The target is a DUF2508 domain-containing protein from Paenibacillus.

Target sequence: MKLWKWEIGSKKERLQREAVEQDRLLLVEEIRKAHMEWEVAQRRFDYVVEKEQIDYAIFALEAAEKRFEMLLKQAKNLNISAKEVCAARSMEVSS

Starting minibinder: EEEEEEEDEEEIEAEIVALKGKIKELIYKLEAMYYKYLYGILAVFDEDDEDSDETNEIIEELEEEIEEIKKEKRKFLRKYYELKKKLDR

All structures and changes in binding described here were predicted, not measured.

Swapping in Y35L gave a stronger predicted binder, and the mutation was kept. On the binder's first helix, Tyr35 had touched and hydrogen-bonded to the target's His35, whereas leucine found no steady partner. The contacts did not explain the gain.

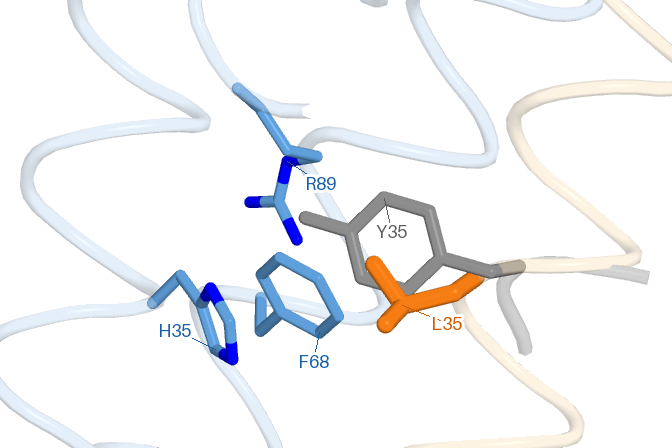
Y35L near target His35 and Phe68, with the old side chain gray, the new one orange and target residues blue. Each close-up shows one of several predicted models, with close polar atoms joined by dashes; the text goes by what most predictions agree on, which may be fewer bonds.

E31Q with Y34F was computed to be unfavorable and was dropped. Phenylalanine kept the tyrosine's contacts with target Trp38, Phe68, Glu69 and Leu72. Glutamine removed a like-charge pairing with target Glu39 but lost the hydrogen bond to His35. Leaving binder position 31 without a hydrogen bond may have been the cost.

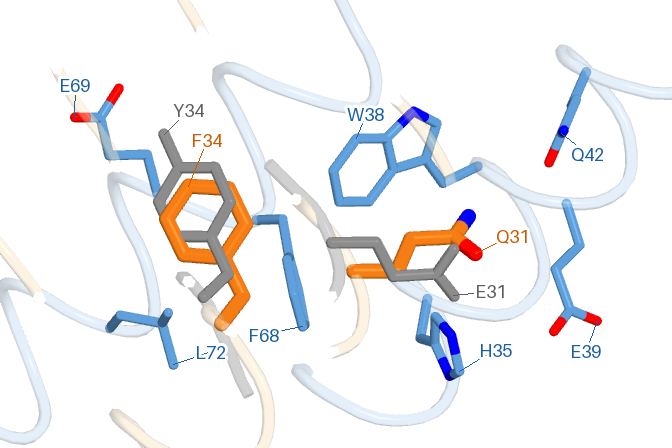
E31Q and Y34F near target His35, Trp38, Glu39 and Phe68.

For K70Q, on the second helix, predicted binding matched the best design so far, which stayed in place. A salt bridge to target Glu69 became a hydrogen bond, suggesting that a neutral polar group could stand in for the charge.

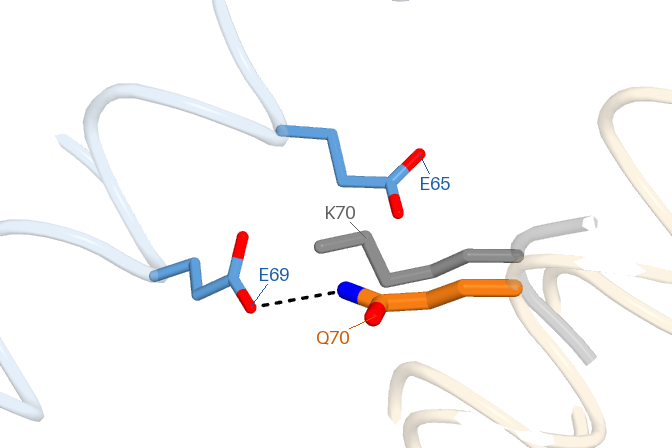
K70Q beside target Glu65 and Glu69.

With Y34F and Y81Q swapped in, modelled binding ended up stronger, and both were carried forward. Phe34 again preserved the ring's contacts, while position 81 moved from the target's Asp55 to its Ile58. Binder Asp88 also gained a salt bridge to target Lys51. The new contacts pointed to the second helix, though neither mutation was tested alone.

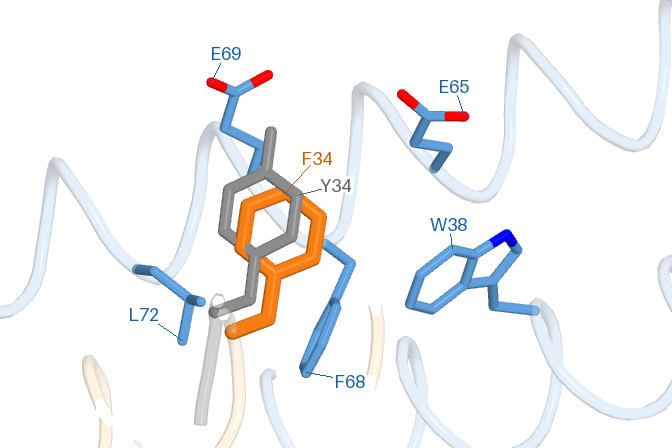
Y34F among target Trp38, Phe68, Glu69 and Leu72.

V17I with L42V had essentially no predicted effect and was set aside. Position 17 made no steady contact either way. Leu42 had only grazed target Arg24 and Val28, while valine settled against Ile80, Ser81 and Ala82. Lost contacts at binder Leu38 and Phe45 may have offset that packing.

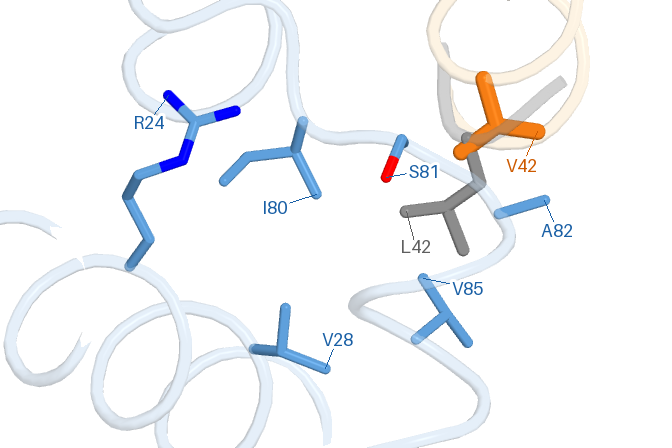
L42V with target Arg24, Val28, Ile80, Ser81 and Ala82.

The variant carrying F34Q and Y37Q came out level with the best design so far in computed binding and was not kept. Of the ring's target partners, Gln34 retained only Phe68, and Gln37 hardly reached target Leu72. New interactions, including a salt bridge from binder Asp53 to target Lys83, may have compensated.

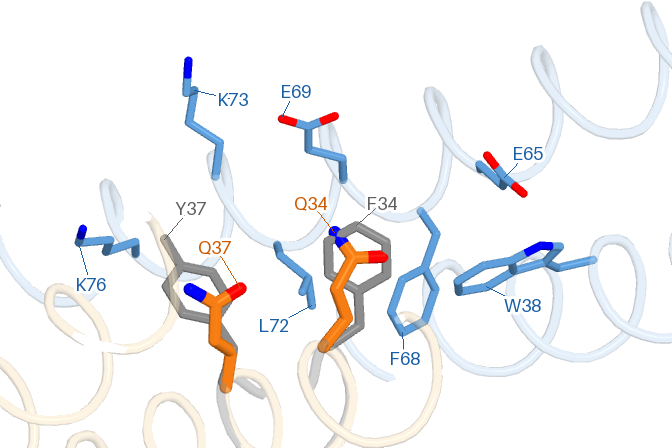
F34Q and Y37Q near target Trp38, Phe68 and Leu72.

Introducing K24H, I41E and Y80M left a far weaker predicted binder, so all three were discarded. His24 offered target Asp46 a hydrogen bond in place of a salt bridge. Glu41 lost the isoleucine's packing against target Ala75 and Lys76, and Met80 held target Phe45 and Ile54 but let go of Ile58. The binder also shifted on the target, making the loss hard to assign.

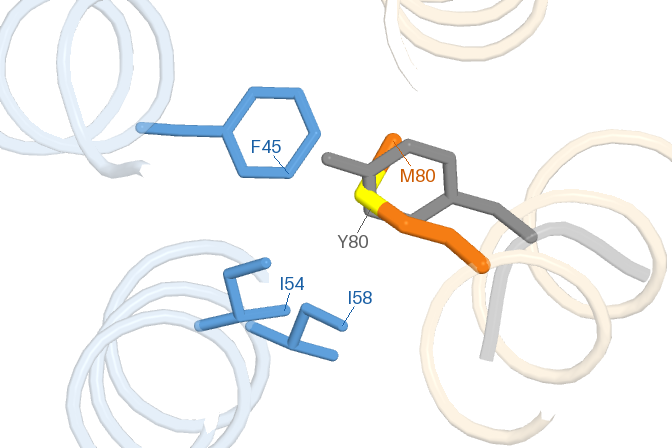
Y80M beside target Phe45, Ile54 and Ile58.

F45Y with K70H was unfavorable in the prediction and was left behind. Tyr45 stayed against target Arg24 and Asn79 but lost hydrophobic Leu78. His70 replaced the salt bridge to target Glu69 with hydrogen bonds to both Glu65 and Glu69. Neither change clearly accounted for the result.

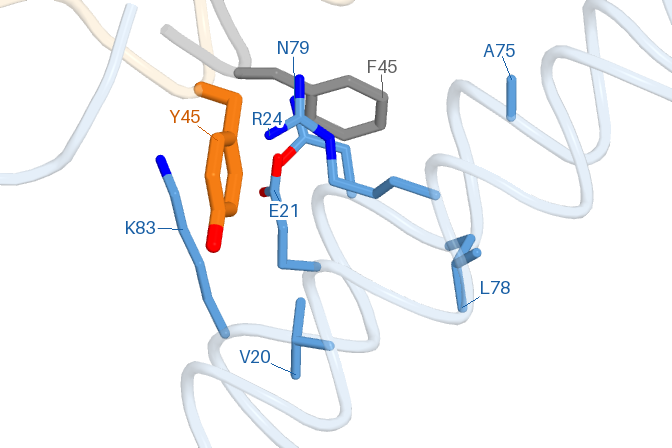
F45Y near target Arg24, Leu78 and Asn79.

For K24Y with F34K, predicted binding fell far below the best design so far, and the variant was rejected. Tyr24 lost the salt bridge to target Asp46 and found nothing to replace it. Lys34 still lay against target Trp38 and Phe68 but no longer reached Glu69 or Leu72. Breaking a charge pair and putting a charge on an aromatic patch could both have hurt.

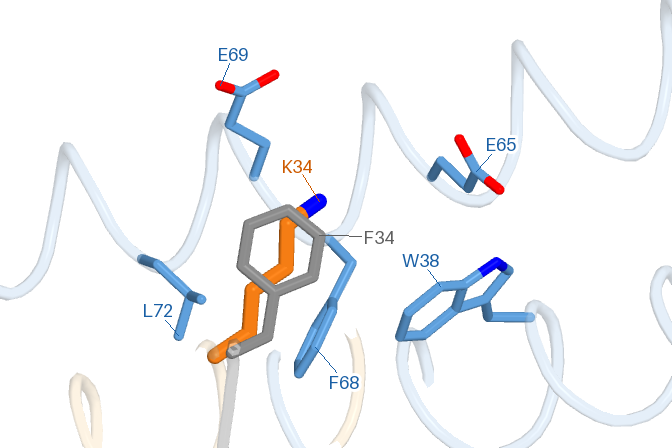
F34K among target Trp38, Phe68, Glu69 and Leu72.

Putting L38R and I41M into the first helix weakened modelled binding, and neither stayed. Arg38 kept the leucine's contact with target Leu72 but lost Ile31, while Met41 added Leu72 to its existing target partners, Ala75 and Lys76. Arginine's charge may have been a poor match for this hydrophobic surface.

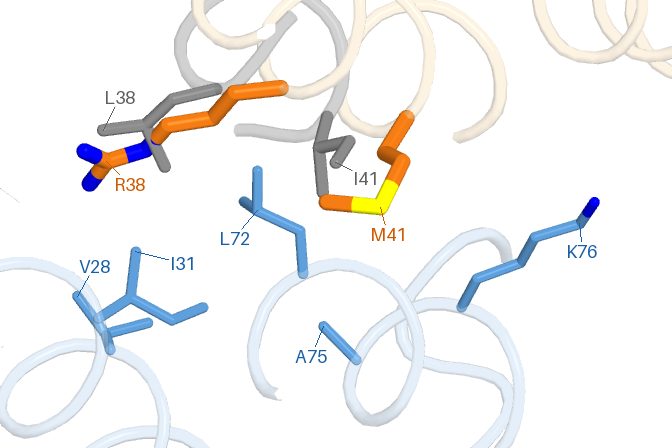
L38R and I41M near target Ile31, Leu72, Ala75 and Lys76.

L35N, F45T and D46Y together had little computed effect, and none was adopted. Asn35 only brushed target His35, Thr45 scarcely reached target Arg24 and Asn79, and Tyr46 gave up a salt bridge to that arginine. Perhaps those contacts mattered little, or a new bridge from binder Arg78 to target Glu62 made up for them.

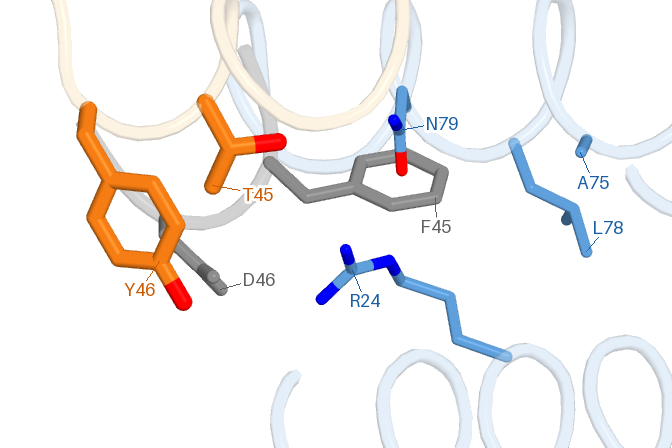
F45T and D46Y near target Arg24, Leu78 and Asn79.

The variant with E63V and E67L, both on the second helix, lost predicted binding relative to the best design so far and was dropped. Neither hydrophobic replacement made steady contact. Losing the salt bridge from binder Glu63 to target Lys76 probably outweighed any relief from removing binder Glu67's charge near target Glu69.

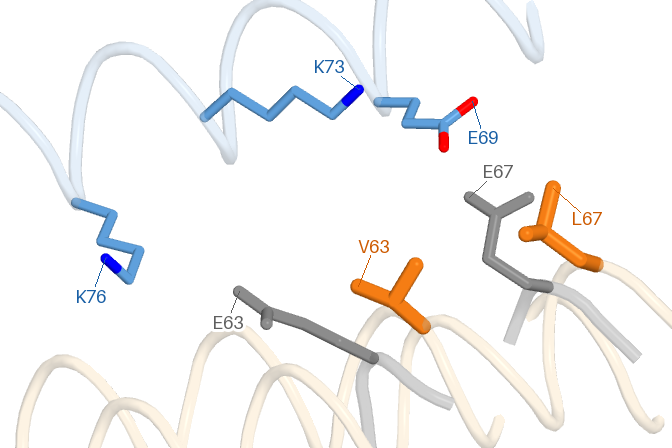
E63V and E67L near target Glu69, Lys73 and Lys76.

Swapping in L38W and K70Q produced a stronger predicted binder, which became the best design so far. Tryptophan kept the leucine's contacts with target Ile31 and Leu72, and its larger ring extended to Ala75, Ile80 and Val85. Gln70 traded its salt bridge for hydrogen bonds to target Glu65 and Glu69. Since K70Q alone had been neutral in an earlier design, the broader hydrophobic packing was the likelier cause.

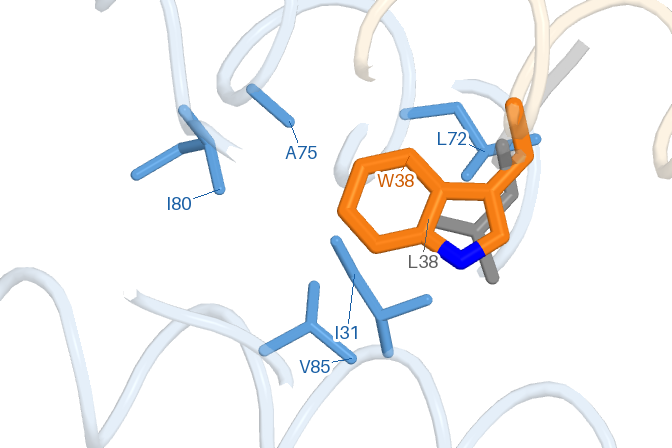
L38W among target Ile31, Leu72, Ala75, Ile80 and Val85.

L35T, Y37A and F45Q were modelled as unfavorable and were discarded. Thr35 lost touch with target His35, as did Ala37 with target Leu72, and binder Trp38 slipped off target Ile80. Gln45 added target Asn79 and Ile80 to the phenylalanine's contact with Ser81, apparently too little to offset the thinner packing along the first helix.

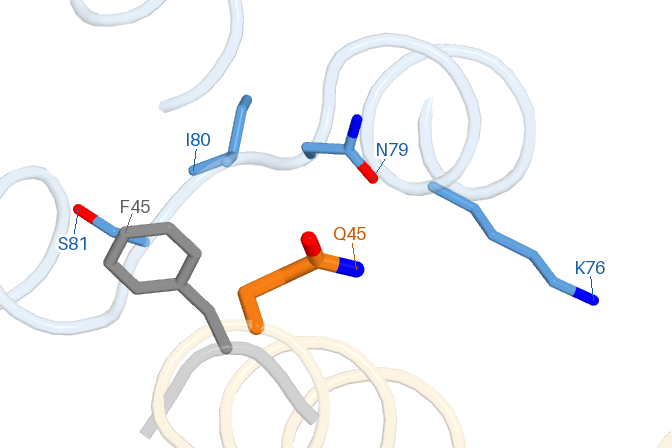
F45Q beside target Asn79, Ile80 and Ser81.

For E31Q with D88N, computed binding was on a par with the best design so far, which stood. Gln31 again gave up target His35, but this time it hydrogen-bonded to target Gln42, which may be why it was tolerated. Asn88 touched target Lys51, where the aspartate had by then lost steady contact.

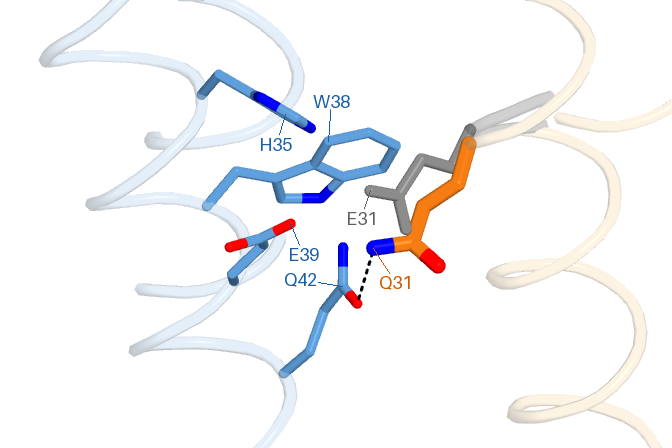
E31Q near target His35, Trp38, Glu39 and Gln42.

With L42V, F45Q and R74S in place, predicted binding ended up stronger, and all three were kept. Val42 retained the leucine's packing against target Ile80, Ser81, Ala82 and Val85 and added a backbone-to-backbone hydrogen bond with Ala82. Gln45 reached target Asn79 as well as Ser81, while position 74 only skimmed target Glu62 before and after. The shorter valine may have let the backbones approach, though no mutation could be credited alone.

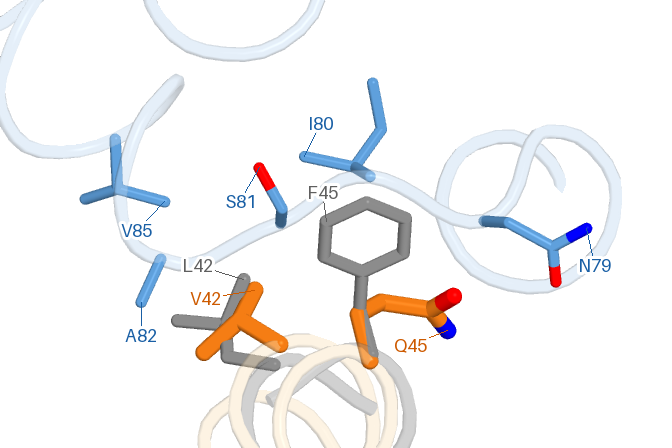
L42V and F45Q near target Asn79, Ile80, Ser81, Ala82 and Val85.

E31D with Y37F made no appreciable predicted difference and was set aside. Asp31 reproduced the glutamate's hydrogen bond to target His35, its packing on Trp38 and its closeness to like-charged Glu39. Phe37 stayed on target Leu72 and added Lys76, suggesting that the tyrosine's hydroxyl was dispensable.

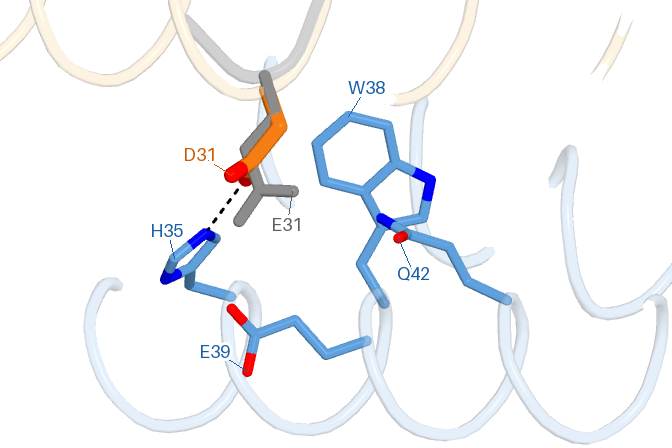
E31D near target His35, Trp38, Glu39 and Gln42.

The best design overall carried Y34F, Y35L, L38W, L42V, F45Q, K70Q, R74S and Y81Q. It was predicted to bind far better than the starting minibinder, with a confidently modelled interface.

Final sequence: EEEEEEEDEEEIEAEIVALKGKIKELIYKLEAMFLKYWYGIVAVQDEDDEDSDETNEIIEELEEEIEEIQKEKSKFLRKYQELKKKLDR

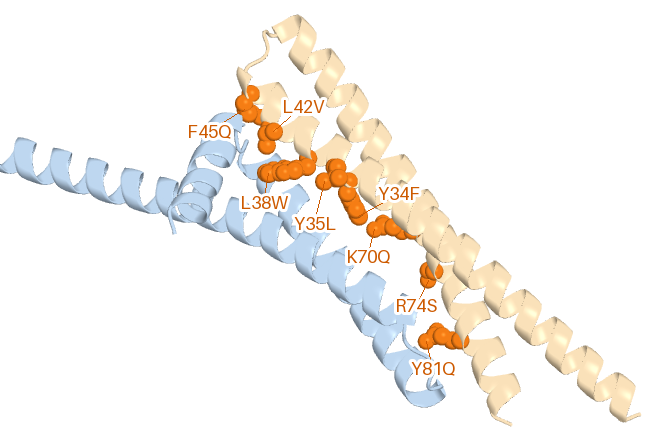
The final complex, with the target pale blue, the binder pale orange and the side chains that differ from the start as orange spheres.

The predictions favored a binder that covered the target's hydrophobic surface with its first helix. That meant a large aromatic residue at binder position 38, spanning target Ile31, Leu72, Ala75, Ile80 and Val85, and phenylalanine at 34 against target Trp38 and Phe68, although glutamine was tolerated there in one variant. Leucine was preferred to tyrosine at 35. A compact valine at 42 and a polar glutamine at 45 suited the target's stretch from Asn79 to Ala82, though each had also appeared in a variant that brought no gain. On the second helix, Tyr80 covered target Phe45, Ile54 and Ile58, with Gln81 alongside.

Around that packing, the favored designs kept salt bridges from binder Lys24 to target Asp46 and from binder Glu63 to target Lys76, plus a hydrogen-bonding side chain at binder position 31. Neutral glutamine was enough at 70. The changes to avoid, all inferred from combined mutations, were replacing Lys24, which featured in both of the largest predicted losses, removing Glu63, placing charges at 34, 38 or 41, and shrinking 35 and 37 together.